Side-chain changes in a minibinder against a bacterial PIN domain nuclease

The target was a bacterial PIN domain nuclease, with the sequence: MGRGGGRENLRGQNRRAHGRAVRILDTDTCIEILRGNRTVIERRAAVLDVVVTTWVTAAELYFGAAVSKAPDGNRTVVDDFLQSTAAIDMDFRAARTFGEIKALLQRRGEMVPDADLLIGAIALARAATLITGNSRHFARMPGLQCEDWIHP

The starting minibinder had the sequence: MDKEAVREARAAFLAVLEEKVARLRAQGKSEEAVERYRRDSIERFDDLIRFGAEVFDPDYEPDPD

Structure prediction before any mutation:
């Protein structure tokens, strides 16, 4: 897994005259798209923002395929989904955010499973809105913006 | 979903979770915080299996264990 962006070494030019906001799909939302949930699919199609997911979600989808009755065929389903929905890596900003928030939550006795924390830290580091049907798991992470496409 | 594969994966997951829980207790975390962490972790694993079944095997019925 490489760092997604190159660095912001500007070679004579603003890389973007304008950037779009980023929305990151949590695993539950990716699953709803894969199972054909029309409400979620239409919400995704309607947004103008860049819609991505994380490598954590990718790993979770591949795990689901691996424990299914048809692992090879279901892996291909996941492969195809990830061709249309990019999975972004953790960069050093996300890693620092992860460590700082993990330590904070541990001091408060508000520990969160690492998978949730990794996803939230990536979203925070990218200033992205996290799309999840389970915002309760992320409510403890300061500054994280969540939207629910599953239970609007 | 392959019930044997899921059972084996869940057992492995729980073994690792109990080691993490033991470390949190050794660090002096309250029983309330540790139990919430355990419950949230198990919920996430079981949700992951249910999510996979919704896509890959709509007839899957997980063991209640």
């Amino acid at each position: 897994m490489g760092r997604g962006g190159g660095r912001e070494n500007l070679r004579g030019q603003n890389r973007r005259a304008h950037g779009r906001a980023v929305r990151i799909l949590d695993t539950d939302t990716c699953i709803e798209i894969l199972r054909g949930n029309r409400t979620v699919i239409e919400r995704r199609a309607a947004v103008l923002d860049v819609v991505v997911t994380t490598w954590v979600t990718a790993a979770e989808l591949y795990f689901g395929a691996a424990v299914s009755k048809a692992p090879d065929g279901n892996r291909t389903v996941v492969d195809d989904f990830l061709q249309s929905t990019a999975a972004i890596d953790m960069d050093f900003r996300a890693a620092r955010t992860f460590g700082e928030i993990k330590a904070l939550l541990q001091r408060r006795g508000e520990m969160v499973p690492d998978a949730d924390l990794l996803i939230g830290a990536i979203a925070l580091a990218r200033a992205a809105t996290l799309i999840t049907g389970n915002s309760r798991h992320f409510a403890r992470m300061p500054g994280l913006q969540c939207e629910d496409w599953i239970h609007p | 979903m392959d019930k044997e594969a899921v059972r084996e994966a869940r057992a492995a997951f729980l073994a690792v979770l109990e080691e993490k829980v033991a470390r949190l207790r050794a660090q002096g975390k309250s029983e309330e915080a540790v139990e919430r962490y355990r419950r949230d972790s198990i919920e996430r694993f079981d949700d992951l299996i249910r999510f996979g079944a919704e896509v890959f095997d709509p007839d899957y019925e997980p063991d209640p264990d």

All structures and binding effects described here were predicted by computation, and none was measured.

The first step was S41N, in the binder's second helix, and according to the structural model it increased binding. Serine had only grazed the target's loop residue P113, whereas asparagine rested against it. The slightly longer side chain probably closed a gap while staying polar. The mutation was carried forward.

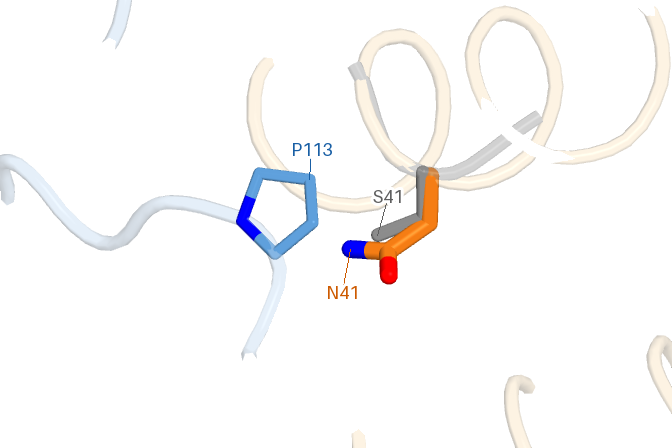
S41N beside target P113, with the old side chain in gray, the new one in orange and the target residue in blue. In every panel, a dashed line is a polar contact in that particular model; the text counts only contacts that most of the models share.

L24P, in the first helix, was predicted to hurt binding severely. Leucine had lain against target Q106 and M111, and with proline the binder could not be placed reliably on the target. Proline lacks the backbone amide hydrogen that a helix uses, so it may have distorted the fold as well as removing a hydrophobic contact. L24 was retained.

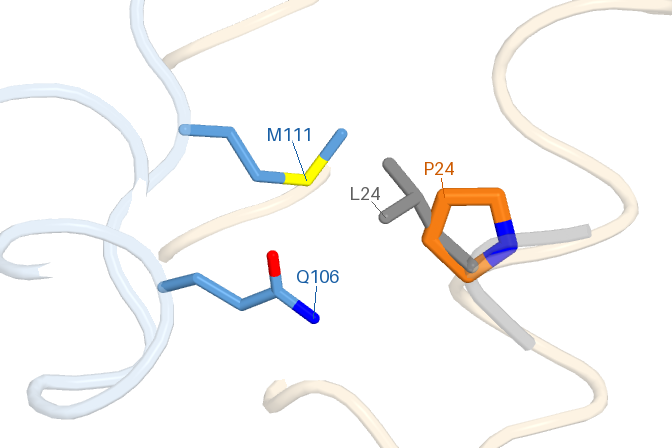
L24P with target Q106 and M111.

If D2S were made in the binder's N-terminal loop, binding would be expected to suffer greatly. The backbone of D2 had formed a hydrogen bond with that of target V67, but serine held no stable contact. Binder A5 and V6 also left V67, and M1 left target S68, despite gains elsewhere. Since serine offers the same backbone groups, aspartate may have helped by positioning the N-terminus. The mutation was discarded.

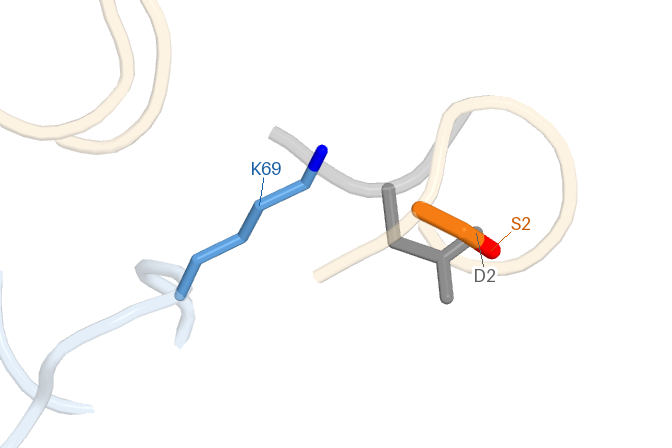
D2S with target K69, the old binder superimposed on the new pose.

The modelled grip of the E54W variant was far looser than that of the running best, and it was rejected. In the second helix, glutamate had touched target R35 while lying near the like-charged E32. Tryptophan kept the R35 contact and removed the like charge, but the salt bridge from binder D57 to target K69 disappeared. The bulky ring may have shifted this end of the binder.

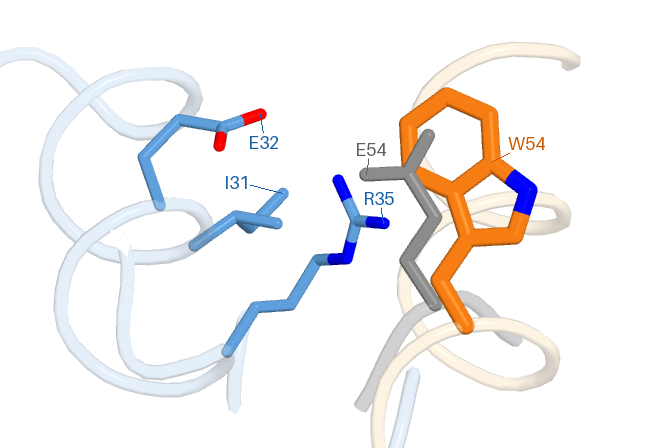
E54W with target I31, E32 and R35.

Against the running best, V6Y lost heavily on predicted affinity. Valine in the first helix had met target V67, whereas tyrosine found no lasting partner. Binder D2 and A5 lost their hold on V67 too, and M1 parted from target S68. The aromatic ring was probably too large for this closely fitted patch, and valine stayed.

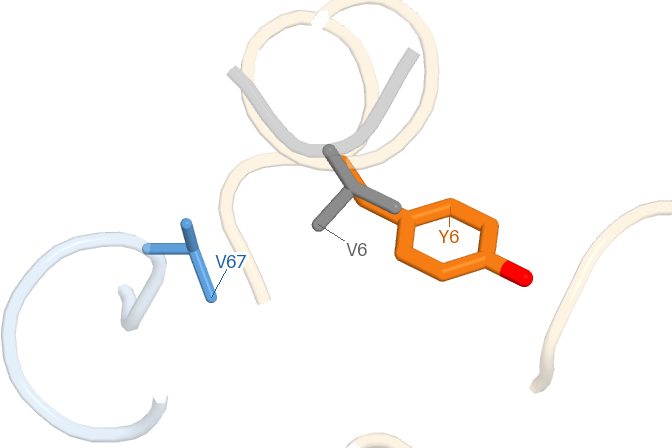
V6Y beside target V67.

Introducing F45R into the second helix sharply decreased the computed affinity. Phenylalanine had leaned against target F63, and the arginine variant gave no dependable bound structure. Trading an aromatic contact for a charge beside a hydrophobic ring was a plausible cause, although damage to the binder's own fold could not be excluded. F45 was kept.

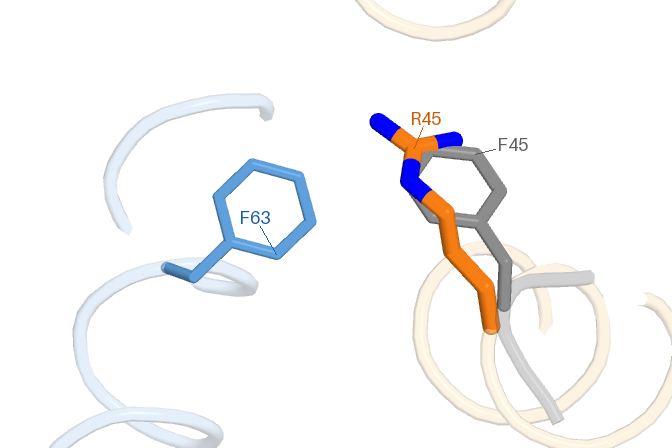
F45R beside target F63.

The model indicated that L48Q, one turn further along, greatly decreased binding. Leucine had contacted target E60, and glutamine reached both E60 and F63, yet binder D2, A5 and V6 all came away from target V67. A polar amide may have suited this site poorly and altered how the binder sat. New contacts elsewhere did not compensate, and the mutation was dropped.

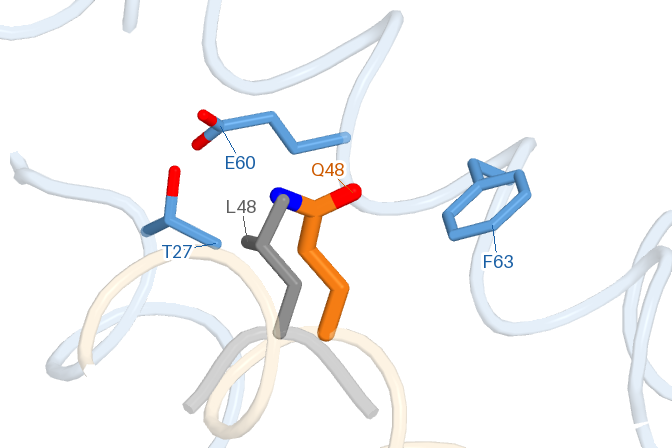
L48Q with target T27, E60 and F63.

F51L appeared to help binding in the prediction. Like phenylalanine, leucine at this second-helix position touched target D28 and I31. Elsewhere, binder L48 gained target F63, F56 exchanged target V77 for V78, and D40 lost its salt bridge to target R136. The smaller hydrophobic residue may have let the helix settle better, though these mixed changes gave no clear explanation. F51L joined S41N in the running best.

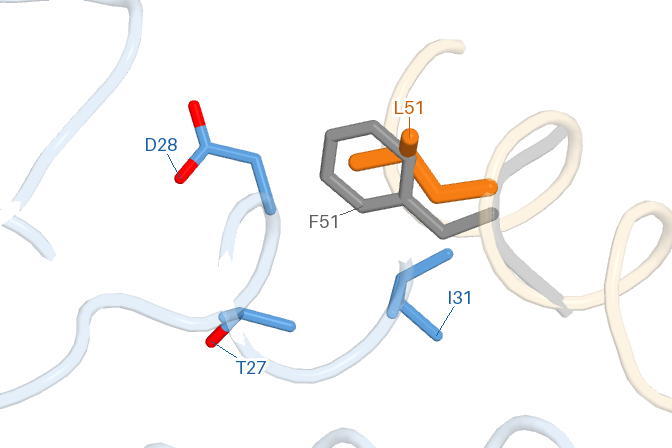
F51L with target T27, D28 and I31.

With M1L, binding was expected to be compromised. The terminal methionine had touched target G64 and S68, while leucine touched V67 and S68. Binder V55 lost target I31, and F56 lost S68 while gaining a backbone hydrogen bond to target N74. The cost may therefore have arisen in the second helix rather than at the terminus itself. Methionine remained.

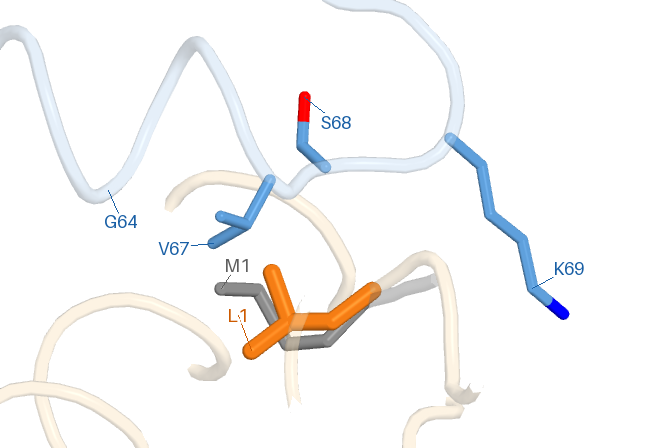
M1L with target G64, V67, S68 and K69.

The G52V variant held the target more tightly in the model. Glycine in the second helix had scarcely reached target I31, whereas valine sat against both I31 and G64. Binder D40 also regained its bridge to target R136 and met H137, although M1 lost G64. Valine probably filled a space between two target helices that glycine had left empty. This variant became the running best.

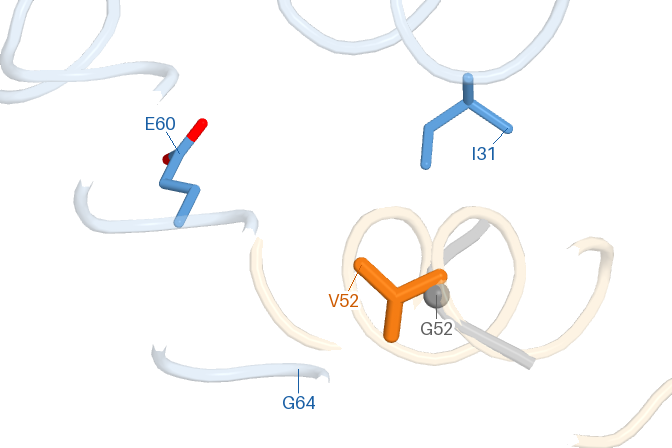
G52V with target I31, E60 and G64.

Tried again on this new background, M1L roughly tied with the running best on predicted affinity. Both side chains touched target V67 and S68, and only the contact of binder V55 with target R35 was lost. Methionine no longer had a G64 contact to give up, which may explain the milder outcome. The mutation was not adopted.

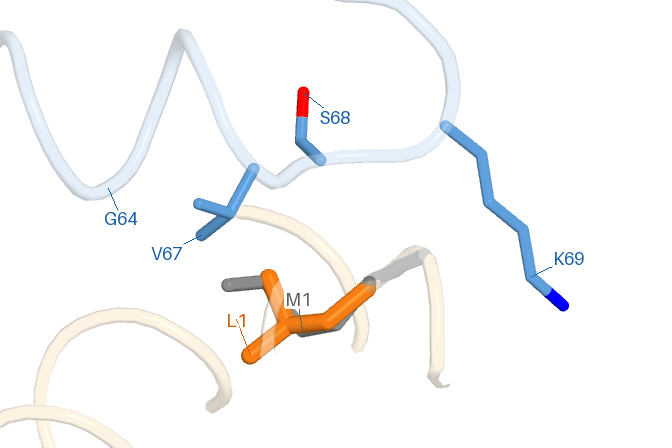
M1L and the target residues G64, V67, S68 and K69.

Introducing V6I left the computed affinity essentially unchanged. Isoleucine met target V67 as valine had, and no other contact changed. Set beside the tyrosine result, this suggested that the site accepted a small branched hydrophobic residue but gained nothing from an extra carbon. Valine was retained.

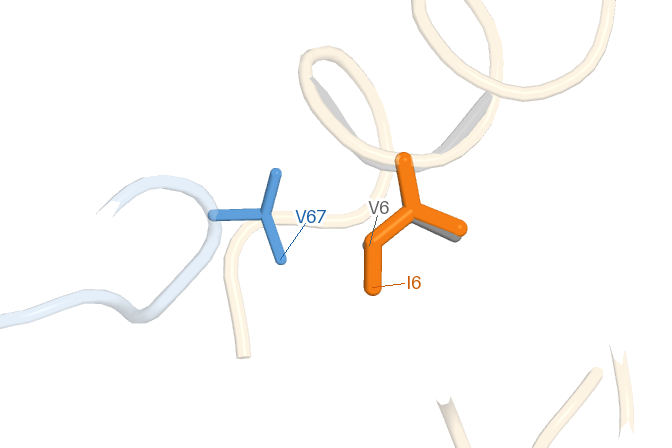
V6I beside target V67.

According to the model, L51I had no clear effect on binding. Isoleucine preserved the contacts with target D28 and I31 and added one with T27. The two isomers apparently served about equally well here, so the added contact brought no advantage, and leucine stayed.

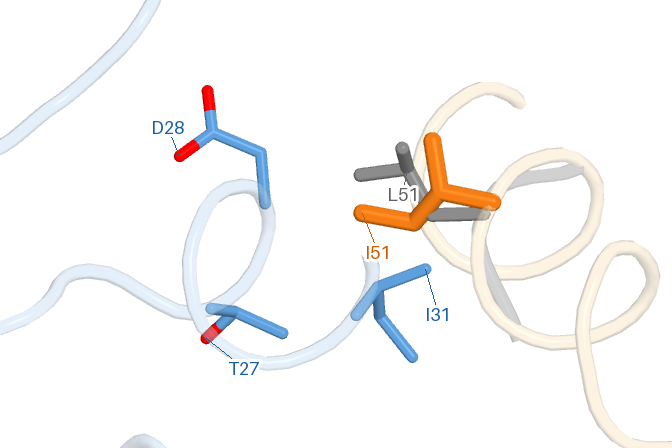
L51I with target T27, D28 and I31.

A9Y, in the first helix, was predicted to hurt binding. Alanine had touched target F63, and tyrosine extended to V67 as well. However, binder A5 and V6 lost V67, and D40 lost target H137. The large ring seemed to win its new contact by displacing its neighbours, and the mutation was rejected.

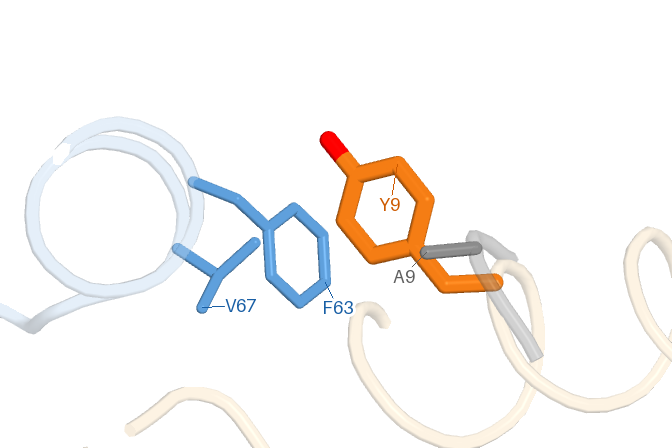
A9Y with target F63 and V67.

If A5L were made, predicted binding would be about the same. Alanine and leucine at this first-helix position both rested on target V67, with no change elsewhere. There was presumably room for the longer side chain but little further surface for it to bury. Alanine was kept.

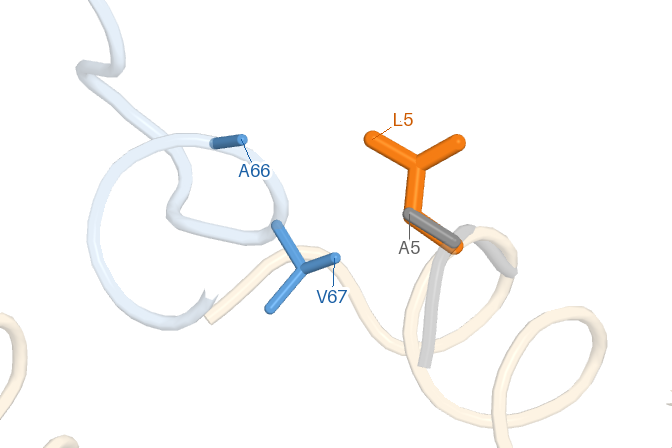
A5L with target A66 and V67.

The modelled grip of the E54L variant was neither clearly tighter nor looser. In the running best, glutamate now formed a salt bridge with target R35 while still lying near E32. Leucine gave up both the attraction and the likely repulsion, and lay against target I31 and R35, while binder D40 lost target R136 and H137. These effects may have cancelled, suggesting that tryptophan had suffered from its size or shape more than from the missing charge. E54 remained.

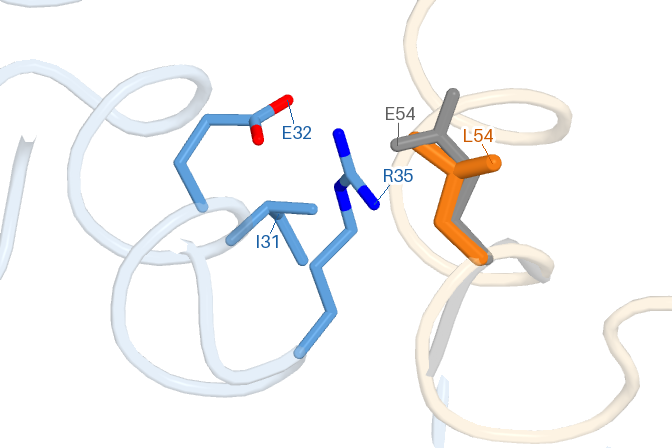
E54L with target I31, E32 and R35.

Repeated against a running best that now contained L51 and V52, L48Q lost on predicted affinity. Leucine had contacted target E60 and F63, whereas glutamine touched only T27, and binder D40 lost target H137. The penalty was smaller than before and the contacts differed, but both results pointed to a preference for a nonpolar side chain here. Leucine was retained.

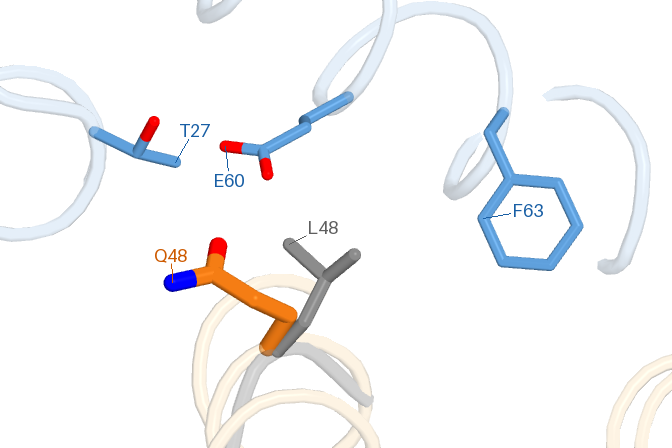
L48Q and the target residues T27, E60 and F63.

Introducing R36M into the second helix made little difference to the computed affinity. Arginine had been close to the like-charged target R140. Methionine removed that pairing and touched target E110, but binder K29 lost its hydrogen bond to the backbone of target Q106. Any relief of repulsion may have been small or offset by this loss, and the mutation was not carried forward.

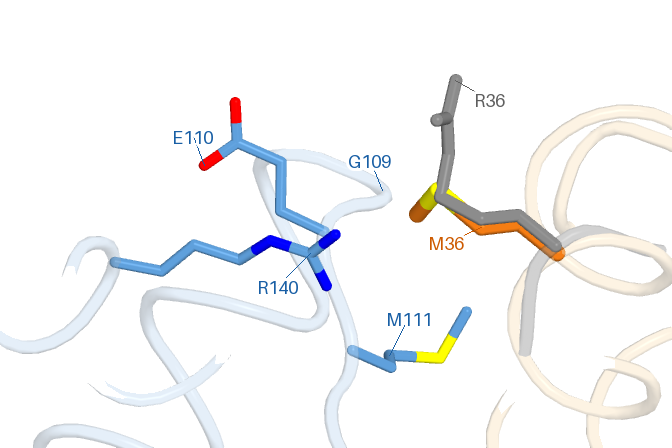
R36M with target G109, E110, M111 and R140.

The best design overall was S41N+F51L+G52V, predicted to bind far better than the starting minibinder, with a confidently modelled interface. Its sequence was: MDKEAVREARAAFLAVLEEKVARLRAQGKSEEAVERYRRDNIERFDDLIRLVAEVFDPDYEPDPD

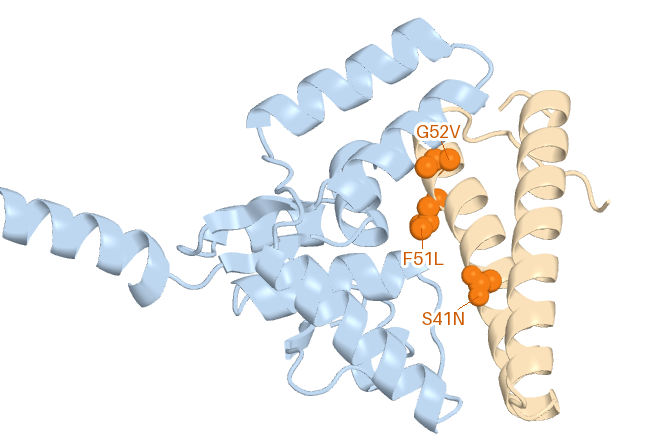
The final complex, with the target in pale blue, the binder in pale orange and the side chains changed by S41N+F51L+G52V as orange spheres.

The predictions favored a second helix that presented well-fitted hydrophobic side chains to the target surface around I31, F63 and G64. On the binder, this meant keeping the aromatic F45 and aliphatic L48, with leucine or isoleucine at position 51 and valine rather than glycine at 52. Asparagine was preferred to serine at position 41, against target P113. The modelled interface also included salt bridges from binder R44 to target E60 and D116 and from D40 and E43 to target R136, together with Y37 against target M111 and V112 and F56 against the patch around target A65 and N74. These binder positions were never varied, so their requirements remained untested.

In the N-terminal loop and first helix, the predictions favored keeping D2 and L24, with valine or isoleucine at position 6 and a small residue at 9, preserving the hold on target V67, F63 and M111. Binder positions 5 and 54 tolerated leucine and position 36 tolerated methionine, but removing like-charge pairings brought no predicted gain. The changes to avoid were proline at position 24, charged or polar replacements at 45 and 48, and large aromatic residues at 6, 9 and 54.